Q: What surface of the target does the binder cover?

A: A largely nonpolar patch of helices and adjoining loops on the HD domain of Ribonuclease Y from Campylobacter jejuni. The binder, an 83-residue minibinder, lays its second and third helices across it. All structures and binding effects here are computed, not measured.

Q: The target sequence is: ALAHSLEVAHLAGIIAAECGGDENLARRAGILHDIGKALTHDFEGSHVDLGAELCKRYKEHPVVINAIYAHHGHEEATSIESAAVCAADTLSAA

The starting binder, our first running best, is: MVEEVLALLDVAIERADKEAAHKLTIAALQAIAAEAQEIQEKREAGASEEEIRRLFAEVRRKLRMLRDLVRKYERIHRERYGQ

Modelled complex:
Amino acid sequence: ALAHSLEVAHLAGIIAAECGGDENLARRAGILHDIGKALTHDFEGSHVDLGAELCKRYKEHPVVINAIYAHHGHEEATSIESAAVCAADTLSAA
Amino acid sequence: MVEEVLALLDVAIERADKEAAHKLTIAALQAIAAEAQEIQEKREAGASEEEIRRLFAEVRRKLRMLRDLVRKYERIHRERYGQ
Repeated sequence: ALAHSLEVAHLAGIIAAECGGDENLARRAGILHDIGKALTHDFEGSHVDLGAELCKRYKEHPVVINAIYAHHGHEEATSIESAAVCAADTLSAA
Repeated sequence: MVEEVLALLDVAIERADKEAAHKLTIAALQAIAAEAQEIQEKREAGASEEEIRRLFAEVRRKLRMLRDLVRKYERIHRERYGQ
């Protein structure tokens, strides 16, 4: 899980930079996109909902919250950075 | 679908339509992600490794095309607006 999130962060940063976005913001969104998986044993809900709730509670950047929702199709990606996370997630799983 | 979005992006770039180009870049990334997800589903359904490798190579080529279009936009923006 951590290794996956770091790989996604790295790739999302590269993709965002190549597409005119903020590399560091995309990297942060990639690190955090699956954070809810740490909570699914202890709390009800999908990792998407749990991760977004946690990030909202700690007032995380809206792009990060959008990436959490968008990487499973619950919301449209609204930024280059969150779209880059979506692409990085599926490409790294390859 | 990725090809259609890239074609629309190219038109937006030629027209120097910054808002459209930005939105279409996002749409292209989303379309690429969706295509990669479909390929993963084919792998899980038992498609050969050779077929999967070829399909992902096409996805990576499309990502390079997107990168090149973004670079084209940056050149046009500099020429038209002196930035």

In its second helix, Ala33 rests against target Cys86 and Ala87, while Ala36, Gln37 and Arg43 skim the target between Thr90 and Ala94. True or false: changing Ala33 to Tyr, Ala36 to Ile, Gln37 to Arg and Arg43 to His weakens binding.

A: True, predicted binding becomes far weaker, and no reliable bound arrangement emerges. Larger side chains at the two alanine sites may hold the helix off the target, but this step cannot single out a cause.

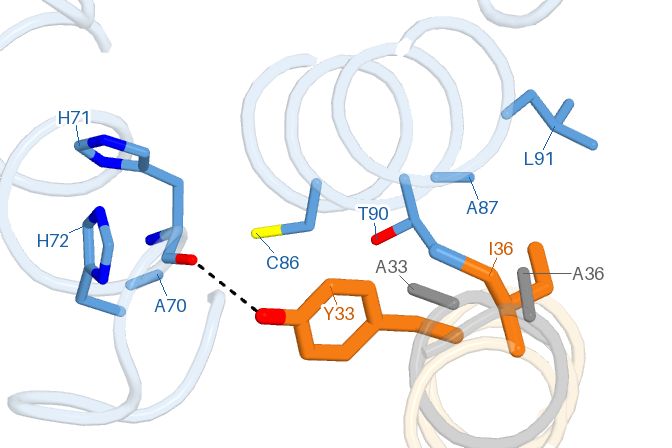
Ala33 to Tyr and Ala36 to Ile near target Cys86, Ala87, Thr90 and Leu91, with old side chains gray, new ones orange and target residues blue. The close-ups each come from a single predicted structure, whose polar contacts are dashed; the description keeps to bonds found in a majority of the models.

Q: Binder Gln40 hydrogen-bonds to the backbone of target Thr90. How would you describe the impact of Gln40 to Ile?

A: Negative, the prediction suggests, and the binder's placement becomes uncertain. Isoleucine's side chain cannot form that hydrogen bond, which may explain the loss.

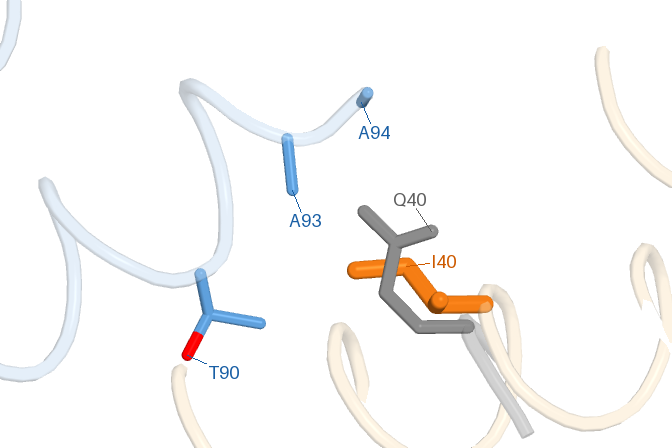
Gln40 to Ile, with target Thr90, Ala93 and Ala94.

Q: Binder Leu29, in the second helix, nestles among target Cys19, Ile80 and Ala83. If Leu29 to Tyr were the only difference from the running best, would binding remain the same?

A: No, it is predicted to fall sharply, with no dependable docking. Tyrosine's ring and hydroxyl are probably too long and polar for this nonpolar niche.

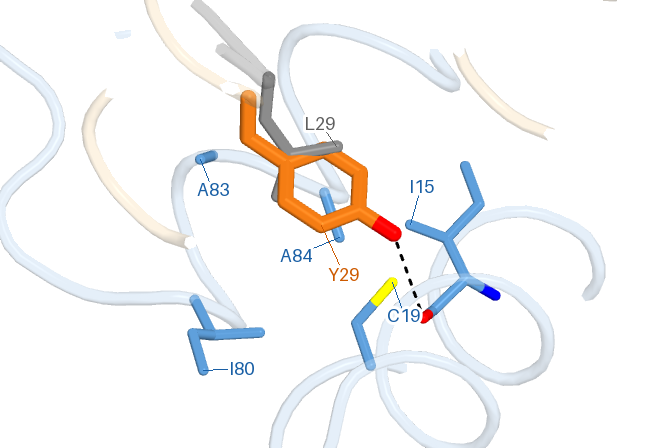
Leu29 to Tyr, with target Ile15, Cys19, Ile80 and Ala83.

Q: Binder Gln37 only brushes target Thr90. Would Gln37 to Glu leave the binder binding any differently?

A: Yes, more weakly in the prediction, and without a settled position. The shape hardly changes, so the added negative charge may be responsible, though such a faint contact explains little.

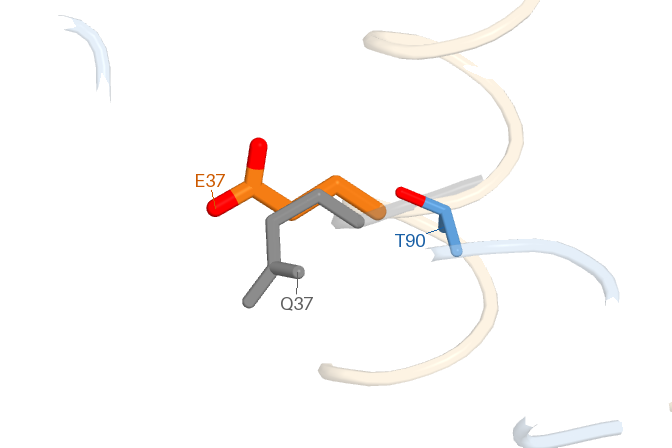
Gln37 to Glu, beside target Thr90.

Q: Binder Ala33 sits against target Cys86 and Ala87. Does Ala33 to Ile alone improve recognition of the target?

A: No, predicted recognition worsens greatly, and no clear complex forms. The helices seem to approach closely enough here to admit a methyl group but not a branched side chain. The starting design remains the running best.

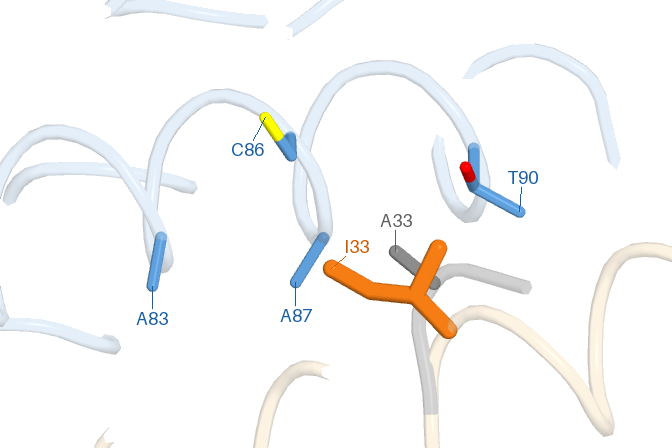
Ala33 to Ile, with target Ala83, Cys86, Ala87 and Thr90.

Q: In the binder's third helix, Val59 grazes target Leu91. True or false: Val59 to Thr would boost affinity.

A: True, predicted affinity rises substantially, and Thr59 is carried forward. Threonine also just grazes Leu91, while binder Phe56 loses its contact with that residue. The replacement trades a methyl for a hydroxyl at similar size, but the contacts do not explain the gain.

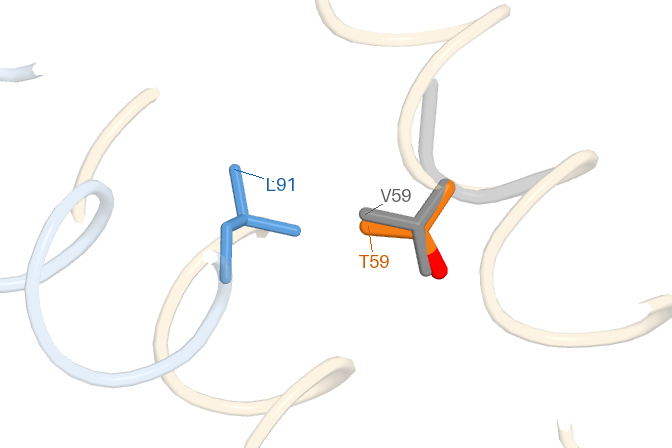
Val59 to Thr, beside target Leu91.

Q: In this new running best, Gln40 still bonds to the backbone of target Thr90. True or false: Gln40 to Ala makes a weaker binder.

A: True, computed binding weakens. Alanine makes no lasting contact with the target. Since both a small and a bulky nonpolar residue do worse here, the missing hydrogen bond is the likely common cause.

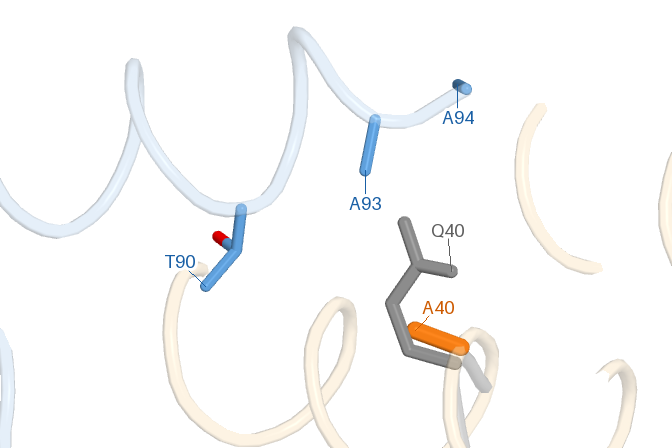
Gln40 to Ala, with target Thr90, Ala93 and Ala94.

Q: Binder Leu29 now meets target Cys19 and Ala83, and binder Ala36 presses on target Thr90 and Leu91. In the third helix, Phe56 lies against target Ala94, and Arg60 skims target Leu91 and Ala94. What is the combined impact of Leu29 to Asp, Ala36 to Gly, Phe56 to Val and Arg60 to Ala?

A: Strongly negative, by prediction, with no trustworthy placement. A charge in Leu29's nonpolar niche is a plausible cause, although the other three side chains shrink at the same time.

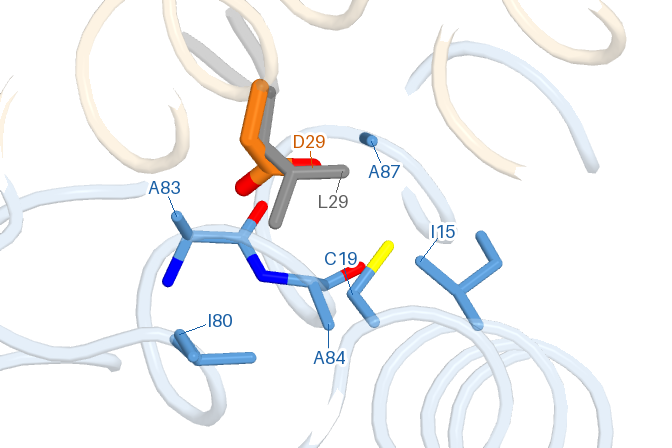
Leu29 to Asp, overlaid on the earlier design's pose, with target Ile15, Cys19, Ile80 and Ala83.

Q: Binder Ile32, in the second helix, lightly touches target Leu91. With Ile32 to His as the only difference, would binding stay the same?

A: No, it is expected to drop steeply, and the bound arrangement is unresolved. A polar ring may fit poorly beside Leu91, or disturb packing between the binder's own helices.

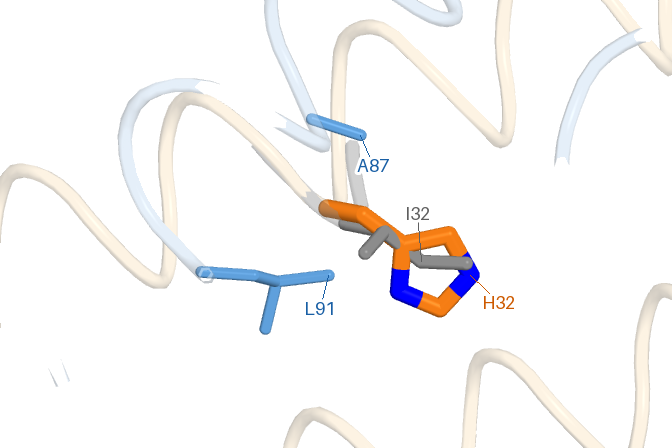
Ile32 to His, with target Ala87 and Leu91.

Q: Binder Ala36 leans on target Thr90 and Leu91. Would Ala36 to Gly by itself make the design bind any differently?

A: Yes, more strongly as modelled, so Gly36 joins the running best. Glycine only brushes target Thr90, but binder Thr59 now settles against target Leu91. Removing the methyl may let neighbouring surfaces fit more closely. The same replacement was in the earlier losing group, so a combination can hide a useful member.

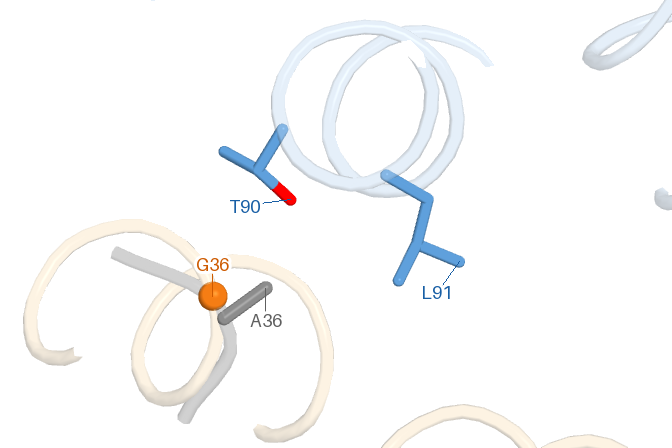
Ala36 to Gly, with target Thr90 and Leu91.

Q: Binder Leu29 contacts target Cys19 and Ala83, while third-helix Phe56, Leu63 and Leu66 contact target Ala94, Ile15 and Cys19, respectively. Do Leu29 to Tyr, Phe56 to Leu, Leu63 to Phe and Leu66 to Tyr together improve recognition?

A: No, computed recognition is far worse, and the binder finds no convincing position. Tyr29 was already damaging alone and may be enough to explain this, leaving the other three hard to judge.

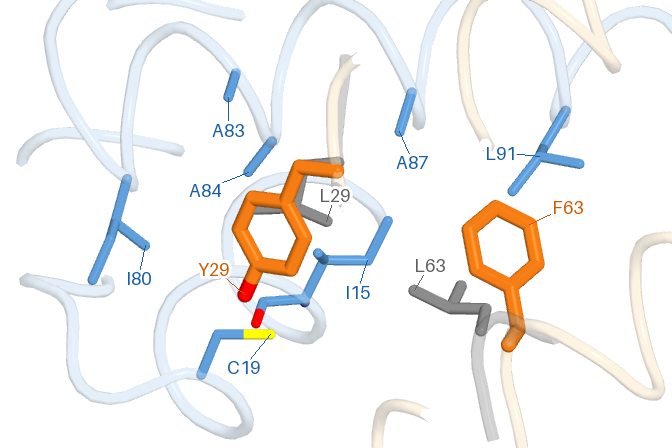
Leu29 to Tyr and Leu63 to Phe, overlaid on the earlier design's pose, with target Ile15, Cys19, Ala83 and Leu91.

Q: Binder Gln30, in the second helix, touches Ala77 in a target loop and hydrogen-bonds to its backbone. True or false: Gln30 to Asn would raise affinity.

A: False; predicted affinity stays about level, and Gln30 is kept. Asparagine preserves the hydrogen bond but loses the packing, while binder Ile26 and Leu29 gain contacts with target Thr78 and Ile80, respectively. The shorter amide appears to do much the same job.

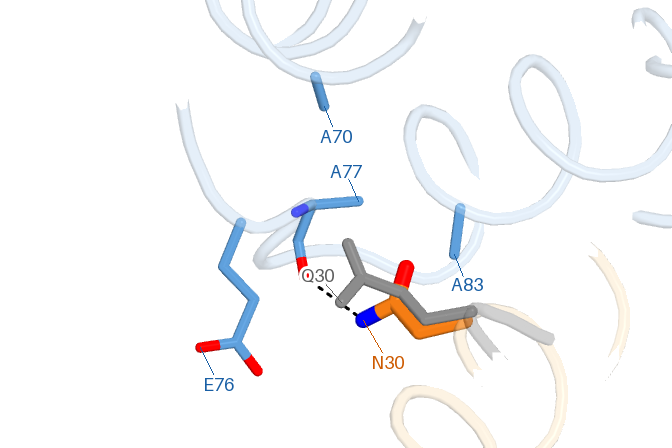
Gln30 to Asn, with target Glu76, Ala77 and Ala83.

Q: So Gln30 keeps its bond to target Ala77. True or false: Gln30 to Ile weakens binding.

A: True, modelled binding is much weaker. Isoleucine lies against target Glu76 and Ala77, and binder Leu29 again reaches target Ile80, but the hydrogen bond is gone. Set beside asparagine, this suggests that the loop's backbone needs a polar partner more than extra packing.

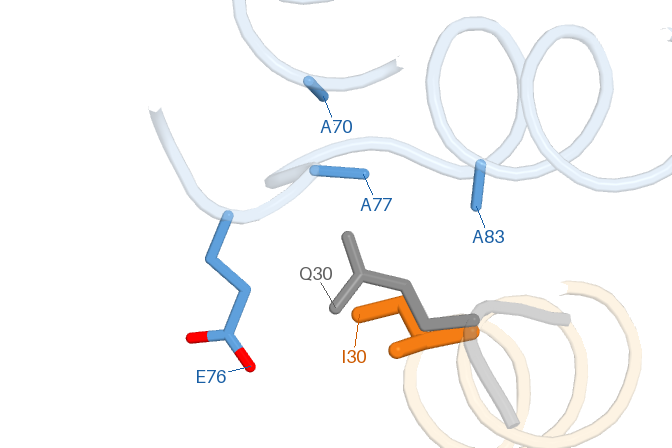
Gln30 to Ile, with target Glu76, Ala77 and Ala83.

Q: Along the binder's second helix, His22 touches target Ile80, Leu29 meets target Cys19 and Ala83, Ala33 faces target Cys86 and Ala87, and Arg43 now hydrogen-bonds to the backbone of target Ala93. How would you describe the impact of His22 to Phe, Leu29 to Phe, Ala33 to Gly and Arg43 to Val?

A: Very negative, according to the prediction, with no well-defined complex. A ring may crowd position 29, glycine may leave a gap, and valine's side chain cannot hydrogen-bond, but these effects cannot be separated.

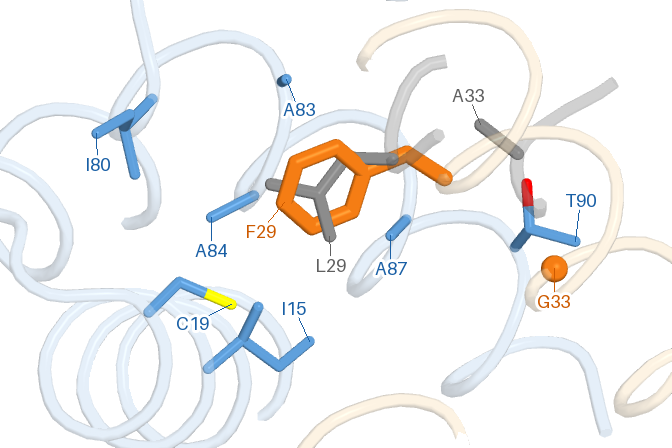
Leu29 to Phe and Ala33 to Gly, with target Cys19, Ile80, Ala83 and Ala87.

Q: Binder Arg67, in the third helix, lies along target Glu18. If Arg67 to Val were the only difference, would binding remain the same?

A: Yes, it is predicted to stay about the same, so Arg67 remains. Valine still touches Glu18, and binder Arg71 forms a salt bridge with that glutamate, perhaps compensating for the removed charge.

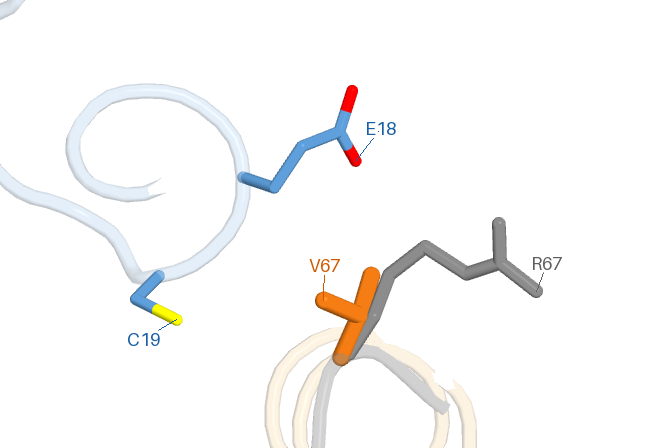
Arg67 to Val, with target Glu18 and Cys19.

Q: Binder Glu3 and Ile13, in the first helix, and Ile52, in the third, make no persistent target contact, while Arg60 skims target Leu91 and Ala94. Would Glu3 to Leu, Ile13 to Ala, Ile52 to Val and Arg60 to Phe change binding?

A: Yes, predicted binding is stronger, and all four are carried forward. Phe60 packs against target Leu91 and Ala94, binder Phe56 regains Leu91, and the backbone of binder Ala33 hydrogen-bonds to target Thr90. An aromatic ring plausibly suits this nonpolar patch better than arginine, but no step isolates it from the other three replacements.

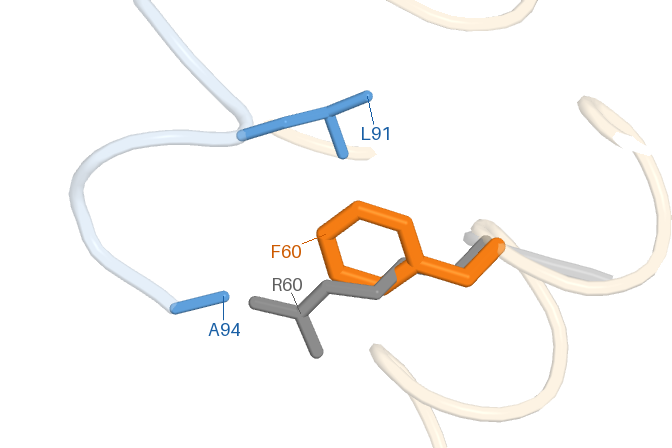
Arg60 to Phe, with target Leu91 and Ala94.

Q: Which design is best overall?

A: The one combining Glu3 to Leu, Ile13 to Ala, Ala36 to Gly, Ile52 to Val, Val59 to Thr and Arg60 to Phe. It is predicted to bind far better than the start, with a confidently modelled interface.

Its sequence is: MVLEVLALLDVAAERADKEAAHKLTIAALQAIAAEGQEIQEKREAGASEEEVRRLFAETFRKLRMLRDLVRKYERIHRERYGQ

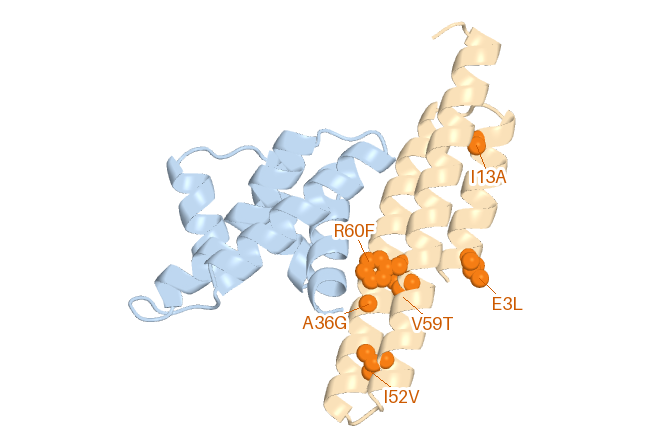
The final complex, with the target pale blue, the binder pale orange and side chains that differ from the start as orange spheres.

Q: What does this target want from a binder?

A: The predictions favor a closely fitted, mostly nonpolar face. Binder His22, Thr25 and Ile26 cover target Ile80, while binder Leu29, Leu63, Leu66 and Val70 gather around target Ile15 and Cys19. Small residues, Ala33 and Gly36, suit the close approach to the target helix. Binder Phe56, Thr59 and Phe60 cover target Leu91, with threonine preferred to valine at 59.

At the edges, they favor side chains able to hydrogen-bond to the target backbone: an amide at binder position 30 and glutamine at 40, although neither bond shows in the final model, where Arg43 bonds to target Ala93. Position 67 accepts arginine or valine. They argue against tyrosine at 29, and possibly other rings or charge there, and against histidine at 32, bulk at 33, glutamate at 37 and nonpolar replacements at 30 or 40.